The target was a STAS domain-containing protein from Oxalobacteraceae.

Target sequence: MTMAIQDGTLACAGALTVEEAETLLQMIQTDGVVAVDLAGCEQVHAACLQVLMAARLPIAGWPLNNELARWLRAALHFQGA

Starting antibody Fv, with VH and VL each numbered sequentially: VH: QVQLQESGPGLVKPSETLSLTCTVSGFAVAFSHWHWVRQAPGKGLEWLGVISFGGDTLYNTPFTSRLTISVDTSKNQFSLKLSSVTAADTAVYYCARDFFQALDHWGQGTLVTVSS VL: EIVLTQSPDFQSVTPKEKVTITCRASQSIDNNLHWYQQKPDQSPKLLIKHTSTLESGIPSRFSGSGSGTDFTLTINSLEAEDAATYYCQQEDDNRITFGQGTKLEIK

Modelled complex:
């Protein structure tokens, strides 16, 4: 799992497991973060999903895995651009 | 600043493989989707395909048997191979970054001519 | 597959006129429609994303509207530098299609 902030976007790659939920929250709360990019995500645990839902940030990209992307869009659709 | 630059041979013989590389600077290739789009002379834009960090790809239907897109995170590059080319594959080839479902950064484009 | 059909294919226009270009989708795409400008021998340039959001650095004479299947790009007071080909683009499940393009020329 990798998370990085670049140009105001928090990018996530790999698996967002339950162990990443606190770190995800801390990074989302970093000054200057205005969007989250999930394009590199392969897995998102419910705890991380709840963090993303609470943040209400625009989602810059969605995973290519159609089932995962459909779940994420349904949960976060009001946050998409 | 995010910048993309296409590179590769500008001339390819029929039946051979067209091979291009996009070098990305100012953004890690692992963190987005990356597209190839082409434009035949005098024609419109044609989407070829997309790749994610994990190597997952989607290809436009006409190209599924001939197209391979790959990523090299250590070089911050992604690449295109199109096999069995014909004159119909002569085009300017663009690489582009996906951001919020739009292509917000494009390379300069590189013309590839398929000719014997 | 979602098909985007632009209208007109070509338009010759006078400076300072209002220009309207339409893009029609073969099925509903919500607001997930983007507009690009391509000048001769240049890469496409993103103008408008998600129907109506103007990309940074794009002049305010450009605007977008629409929803569902019918979308419009408007140039409210055309300038000579706006002579270009304009494309709409949609995304559905990470698959992209482009409209066929609308070429604007200055009279």
């Amino acid at each position: 799992m990798t998370m990085a902030i670049q140009d105001g976007t928090l990018a996530c790659a790999g698996a967002l497991t339950v162990e990443e939920a606190e770190t995800l929250l801390q990074m989302i709360q970093t000054d200057g973060v205005v969007a989250v990019d999930l394009a590199g995500c392969e897995q998102v645990h419910a705890a991380c999903l709840q963090v993303l839902m609470a943040a209400r940030l625009p989602i810059a990209g969605w995973p290519l895995n159609n089932e995962l992307a459909r779940w994420l869009r349904a949960a976060l659709h009001f946050q998409g651009a | 600043q995010v910048q993309l630059q296409e590179s590769g041979p500008g001339l390819v013989k029929p039946s051979e493989t067209l091979s291009l590389t996009c070098t990305v600077s100012g953004f890690a290739v692992a963190f987005s989707h990356w597209h190839w789009v082409r434009q035949a002379p005098g024609k419109g834009l044609e989407w070829l395909g997309v790749i994610s960090f994990g190597g997952d790809t989607l290809y436009n239907t006409p190209f599924t048997s001939r197209l391979t897109i790959s990523v090299d995170t250590s070089k911050n590059q992604f690449s295109l191979k199109l096999s069995s080319v014909t004159a119909a594959d002569t085009a300017v080839y663009y690489c582009a970054r996906d951001f919020f479902q739009a292509l917000d950064h494009w390379g300069q484009g590189t013309l590839v001519t398929v000719s014997s | 597959e979602i098909v985007l059909t632009q209208s007109p294919d070509f338009q010759s226009v006078t400076p300072k006129e209002k220009v309207t270009i339409t893009c029609r989708a073969s099925q509903s795409i919500d607001n997930n429609l983007h507009w690009y400008q391509q000048k001769p021998d240049q890469s496409p340039k993103l103008l408008i994303k998600h129907t109506s959001t103007l990309e940074s650095g794009i002049p305010s004479r450009f605007s977008g509207s629409g929803s569902g299947t019918d979308f419009t790009l408007t140039i409210n007071s055309l300038e000579a530098e706006d002579a270009a080909t304009y494309y709409c683009q949609q995304e559905d499940d990470n698959r992209i299609t482009f409209g066929q393009g609308t070429k604007l020329e200055i009279k």

All structures and binding effects described here were computed predictions, and none was measured.

The binder bearing VH p.Ala30Ile outperformed the starting design in predicted binding. In CDR-H1, Ala30 had only grazed target Ala13 and Gly40, whereas isoleucine rested against target Thr2 and Ala13. The larger, branched side chain probably covered these small strand residues better than a methyl group could. Elsewhere, VH His33 lost its hydrogen bond to the target Ala39 backbone, and VL His50 lost contact with target Ala81. This variant became the template, the best design so far and the base for further swaps.

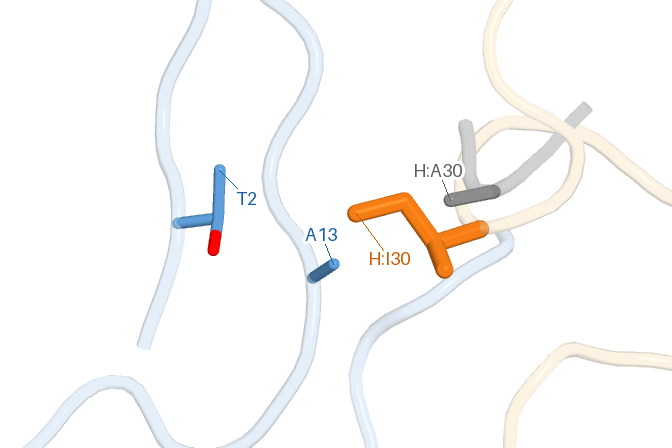
VH p.Ala30Ile, with the old side chain in gray, the new one in orange, and target Thr2 and Ala13 in blue. In every panel, a dashed line is a polar contact in that particular model; the text follows the consensus of the predictions, so the two can differ.

Benchmarked against the template, the VL p.Asp93Glu variant ranked about equally for predicted binding. Asp93 in CDR-L3 had no stable partner, while glutamate, longer by one methylene, reached a salt bridge with target Arg70. The bond from VH His33 to target Ala39 also returned. The new ion pair may have done little more than repay the cost of taking water from the charges and ordering flexible side chains. The swap was not kept.

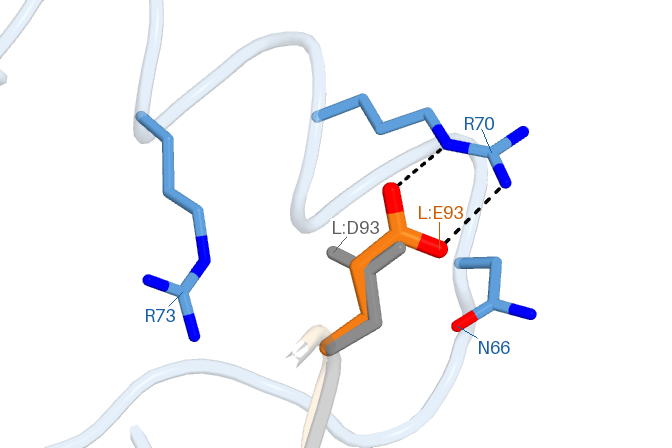
VL p.Asp93Glu, shown with target Asn66, Arg70 and Arg73.

Predicted binding by the VL p.Glu91Val variant trailed that of the template. Glu91 in CDR-L3 had formed a salt bridge with target Arg73, and the short, uncharged valine made no lasting contact with the target. Losing the arginine's partner was the likely cost, which the return of the bond from VH His33 to target Ala39 did not offset. Glu91 stayed.

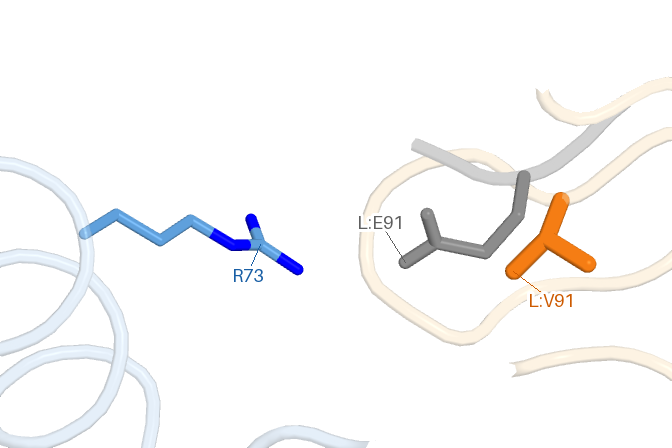
VL p.Glu91Val, shown with target Arg73.

The binder bearing VH p.Phe31Tyr and VL p.Asp93Glu was predicted to perform much like the template. In CDR-H1, tyrosine lay across the same target residues as phenylalanine: Thr2, Ala4, Ala11, Cys12 and Ala13. This patch of small side chains appeared to accept either flat ring, with no evident use for the hydroxyl. VL Glu93 found no steady partner this time, casting doubt on its earlier salt bridge. Neither swap was carried forward.

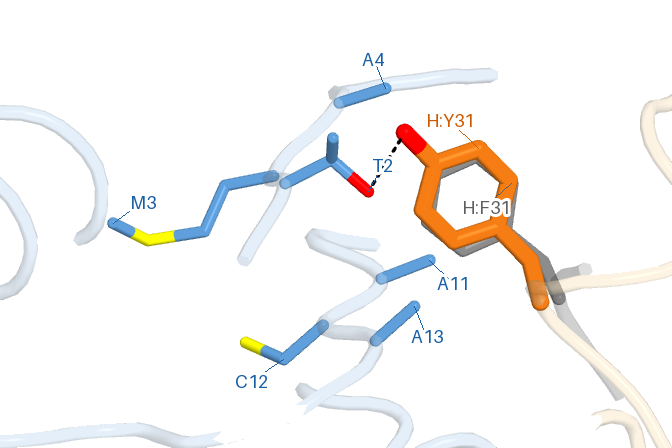
VH p.Phe31Tyr, shown with target Thr2, Met3, Ala4, Ala11, Cys12 and Ala13.

Set against the template, the variant with VH p.Phe27His, p.Ser32Asp and p.Asp56Phe ranked about level for computed binding. In CDR-H1, His27 hydrogen-bonded to target Gln6, which phenylalanine had simply leaned against. Asp32 replaced serine's hydrogen bond to target Asp37 with a close approach of negative charges. In CDR-H2, Phe56 kept aspartate's contact with target Leu64 and extended to Asn65. The added contacts may have balanced the repulsion, although each effect could also have been small. The template was unchanged.

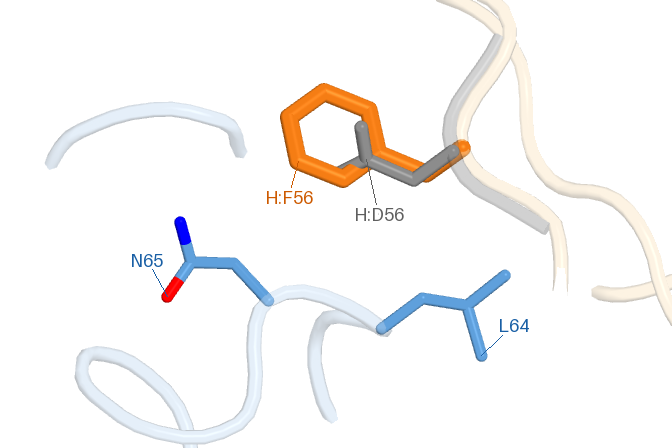
VH p.Asp56Phe, shown with target Leu64 and Asn65.

Modelled binding by the VH p.Ser32Met variant resembled that of the template. Methionine gave up the serine hydrogen bond to target Asp37 but still lay against that residue. This suggested that the bond was dispensable, or that contact from a longer neutral side chain could substitute for it. Ser32 was retained.

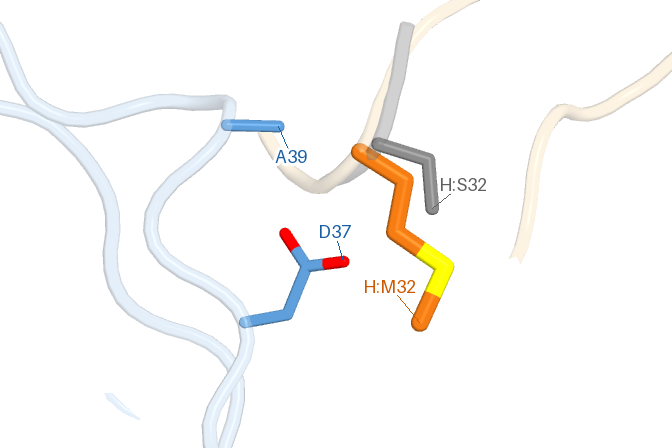
VH p.Ser32Met, shown with target Asp37 and Ala39.

The binder bearing VH p.His33Trp and p.Ser52Tyr underperformed the template by a wide margin in the predictions. His33 in CDR-H1 had nestled among target Ala39, Pro63 and Leu64 and hydrogen-bonded to the Trp62 backbone, while Ser52 in CDR-H2 had touched target Leu64. The variant could not be placed reliably on the target, so its contacts were unknown. Crowding by two large rings around Leu64 was a plausible cause, but their effects could not be separated. Both swaps were dropped.

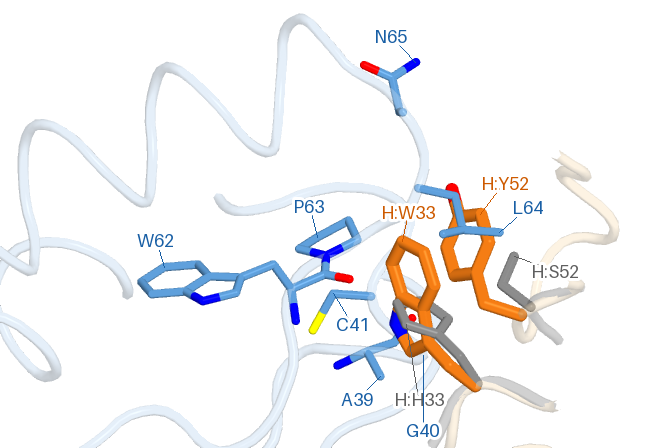
VH p.His33Trp and p.Ser52Tyr, overlaid on the template's pose, with target Ala39 to Cys41 and Trp62 to Asn65.

Compared with the template, the variant with VH p.Ser32Asp, p.Phe53Leu and p.Phe100Leu ranked lower for predicted binding. Phe100 in CDR-H3 had fitted against target Ala35, Pro58, Ile59 and Ala60, with a main-chain hydrogen bond to Ala60. Leucine still touched Ala60 but lost the rest, including that bond. VH Asp32 again sat near the like charge of target Asp37, and position 53 in CDR-H2 remained peripheral with either side chain. VH Gly26 also lost its backbone bond to target Gln6, and VH Phe99 its contact with Ala60. Because Asp32 had been tolerated in another combination, loss of the Phe100 ring was the leading suspect, though it was not isolated. The template stood.

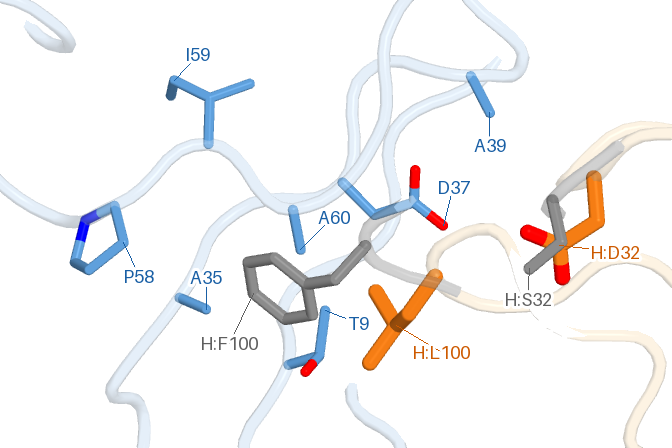
VH p.Phe100Leu and p.Ser32Asp, shown with target residues including Ala35, Asp37, Pro58, Ile59 and Ala60.

Predicted binding by the variant with VH p.His33Trp, p.Ile51Val and p.Phe99His fell far behind that of the template. Before the swaps, His33 had sat between target Ala39 and the Trp62 to Leu64 loop, Ile51 in CDR-H2 had skimmed target Leu64, and Phe99 in CDR-H3 had covered target Thr9 and Ala60. No dependable model of the new complex emerged. Both variants carrying Trp33 had now behaved this way, suggesting that an indole was too bulky there, although other swaps accompanied it each time. None of these swaps was kept.

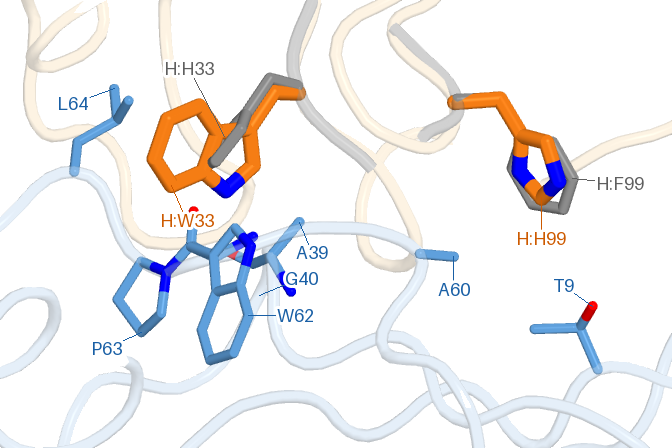
VH p.His33Trp and p.Phe99His, overlaid on the template's pose, with target Thr9, Ala39, Gly40, Ala60 and Trp62 to Leu64.

The binder bearing VH p.Phe31Leu, p.Gly54Ala and p.Thr57Ser was predicted to underperform the template. Phe31 had spanned target Thr2, Ala4 and Ala11 to Ala13, but leucine reached only Ala11. In CDR-H2, positions 54 and 57 kept their faint contacts with target Glu42 and Leu64, respectively. The shrunken footprint at position 31 was the likeliest explanation. Together with the tolerated tyrosine, it implied that this patch favored a broad ring over hydrophobicity alone. The variant was set aside.

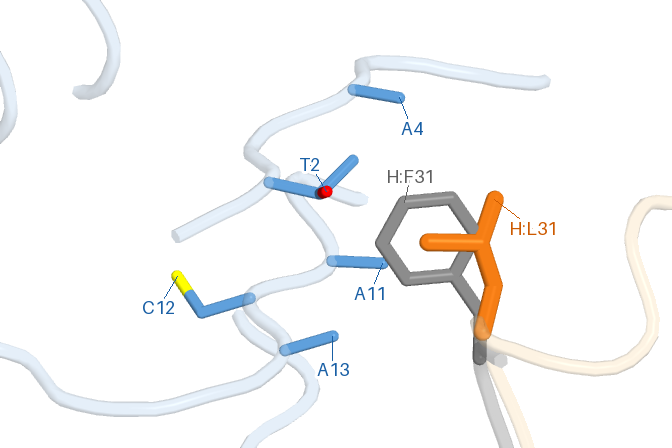
VH p.Phe31Leu, shown with target Thr2, Ala4, Ala11, Cys12 and Ala13.

Benchmarked against the template, the VH p.Ser52Gln variant ranked higher for predicted binding. Glutamine preserved serine's contact with target Leu64 and added hydrogen bonds to the backbone of target Cys41 and Leu64. Its long, slender amide side chain apparently bridged the two target loops. Nearby, VH Phe53 settled against target Gly14, and VH Leu58 against Leu64. The bond from VH His33 to target Ala39 returned too, but it had also done so in variants that ranked level or lower, so it explained little. This variant became the template.

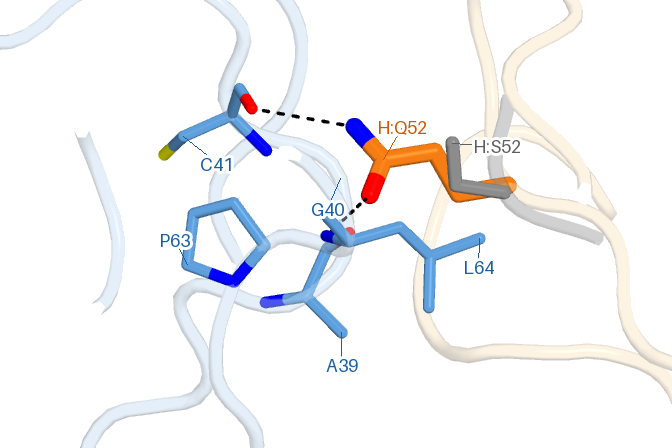
VH p.Ser52Gln, shown with target Ala39, Gly40, Cys41, Pro63 and Leu64.

Computed binding by the variant with VH p.His33Thr, VH p.Gln52Ser and VL p.Asn94Gly surpassed that of the template. Thr33 touched only target Leu64, giving up histidine's contacts with Ala39 and Pro63 and its bonds to the Ala39 and Trp62 backbone. The restored Ser52 stayed against Leu64 without glutamine's hydrogen bonds. In CDR-L3, Asn94 had bonded to the target Pro63 backbone and rested on Leu64, which glycine merely brushed. VH Ile30, Ser32 and Phe53 also lost their hold on target Thr2, Asp37 and Gly14, respectively, while VL Asp93 gained a salt bridge with target Arg73.

With so much lost, the contacts did not readily explain the result. Smaller side chains may have let the Fv settle differently around Leu64 and bring Asp93 toward the arginine. All three swaps entered the template.

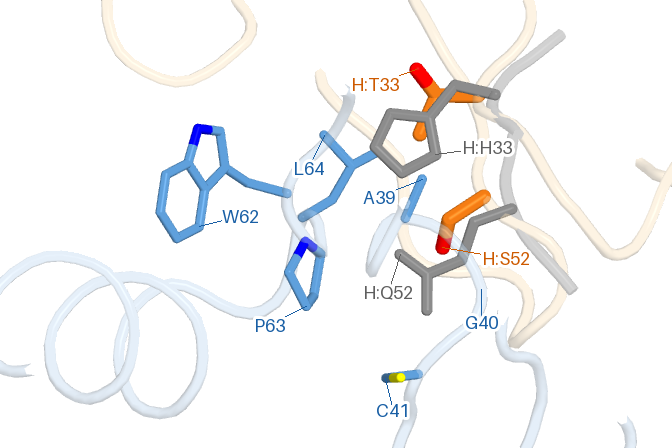
VH p.His33Thr and p.Gln52Ser, shown with target Ala39 to Cys41 and Trp62 to Leu64.

The binder bearing VH p.Phe53Gly, VH p.Asp56Asn and VL p.Asn32Asp outperformed the template in modelled binding. Phe53 had only skirted target Ala13, Gly14, Gly40 and Glu42, and glycine made no persistent contact. VH position 56 stayed at the fringe of target Leu64 and Asn65, and VL position 32, in CDR-L1, had no stable target partner before or after. No new contact accounted for the gain, though removing an underused ring or freeing the CDR-H2 backbone might have helped. The swaps were carried forward together.

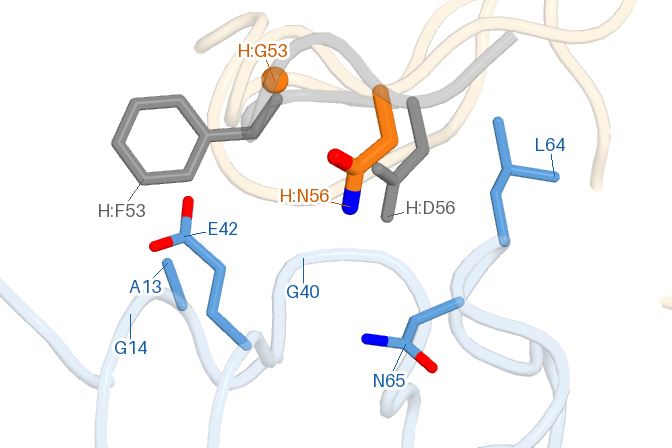
VH p.Asp56Asn and p.Phe53Gly, shown with target Ala13, Gly14, Gly40, Glu42, Leu64 and Asn65.

Against that template, the variant with VH p.Ile30Ser, VH p.Thr33Met and VL p.Gly94Phe ranked lower for predicted binding. Ser30 reduced isoleucine's contact with target Ala13 to a glancing one, much as alanine had made. Met33 reached target Ala39 as well as Leu64, Phe94 spread over target Trp62, Pro63 and Leu64 where glycine had hardly reached, and VH Asn56 closed in on Leu64. More contact with this loop therefore did not ensure a better rank. Loss of Ile30 fitted the earlier single swap at that position, but added bulk at VH 33 or VL 94 could also have contributed. The template was retained.

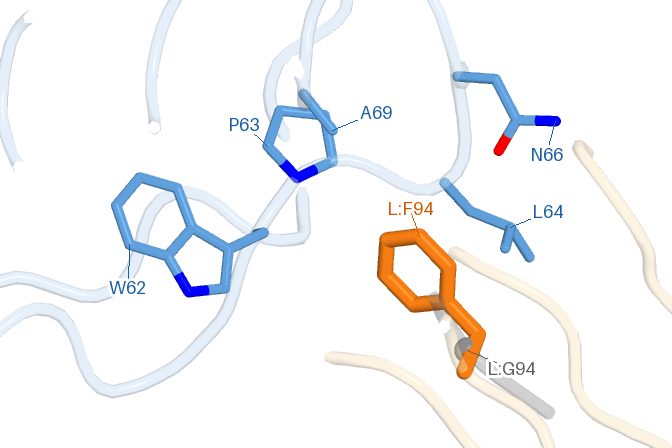
VL p.Gly94Phe, shown with target Trp62, Pro63, Leu64, Asn66 and Ala69.

Predicted binding by the variant with VH p.Asn56Asp and p.Asp98Leu exceeded that of the template. The restored Asp56 sat against target Leu64, which asparagine had only grazed. Position 98 in CDR-H3 made no steady target contact as either aspartate or leucine. Replacing its charge might have stabilized the loop that presented VH Phe99 and Phe100, but the contacts did not establish this, and neither swap was tested alone. Both were kept.

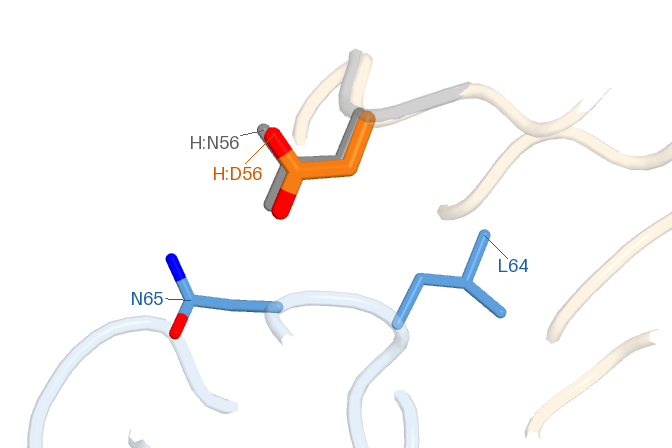
VH p.Asn56Asp, shown with target Leu64 and Asn65.

That variant was the best overall, with the sequence: VH: QVQLQESGPGLVKPSETLSLTCTVSGFAVIFSTWHWVRQAPGKGLEWLGVISGGGDTLYNTPFTSRLTISVDTSKNQFSLKLSSVTAADTAVYYCARLFFQALDHWGQGTLVTVSS VL: EIVLTQSPDFQSVTPKEKVTITCRASQSIDNDLHWYQQKPDQSPKLLIKHTSTLESGIPSRFSGSGSGTDFTLTINSLEAEDAATYYCQQEDDGRITFGQGTKLEIK

It ranked far above the starting design for predicted binding, and its interface was modelled with confidence. It carried VH p.Ala30Ile, p.His33Thr, p.Phe53Gly and p.Asp98Leu, with VL p.Asn32Asp and p.Asn94Gly. VH Ser52 and Asp56 had returned to their starting identities.

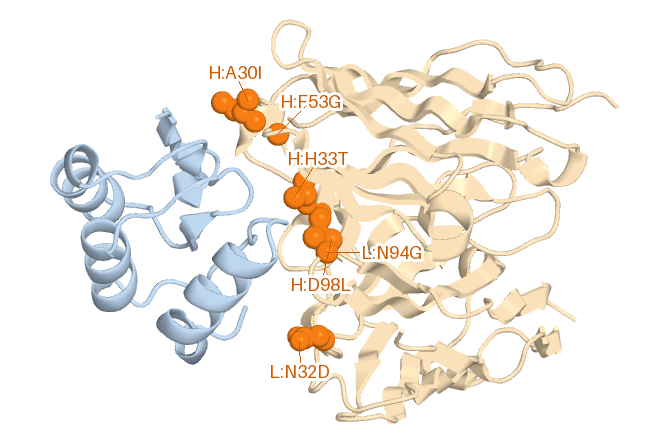
The whole final complex, with the target in pale blue, the binder in pale orange, and side chains that differ from the start as orange spheres.

Overall, the predictions favored broad hydrophobic side chains over the target's small strand residues. VH Ile30 covered target Thr2 and Ala13, and an aromatic ring at VH 31, either phenylalanine or tyrosine, spanned the patch around target Ala4 and Ala11. VH Gly26 and Phe27 met target Gln6. VH Phe99 and Phe100 carried a second patch around target Ala60, supported by a main-chain hydrogen bond.

Around target Leu64, the favored combination was compact: VH Thr33, Val50, Ser52 and Asp56, with glycine at VL 94. Glutamine at VH 52 helped while His33 was present. The predictions also favored a CDR-L3 carboxylate for target Arg73, supplied by VL Glu91 in an early template and by Asp93 in the best design. VH Gly53, VH Leu98 and VL Asp32 accompanied predicted gains without steady target contacts, so their roles remained uncertain.

The predictions argued against valine at VL 91 and, from combined swaps only, against leucine at VH 31 or 100, serine at VH 30, and bulky rings around target Leu64, above all tryptophan at VH 33.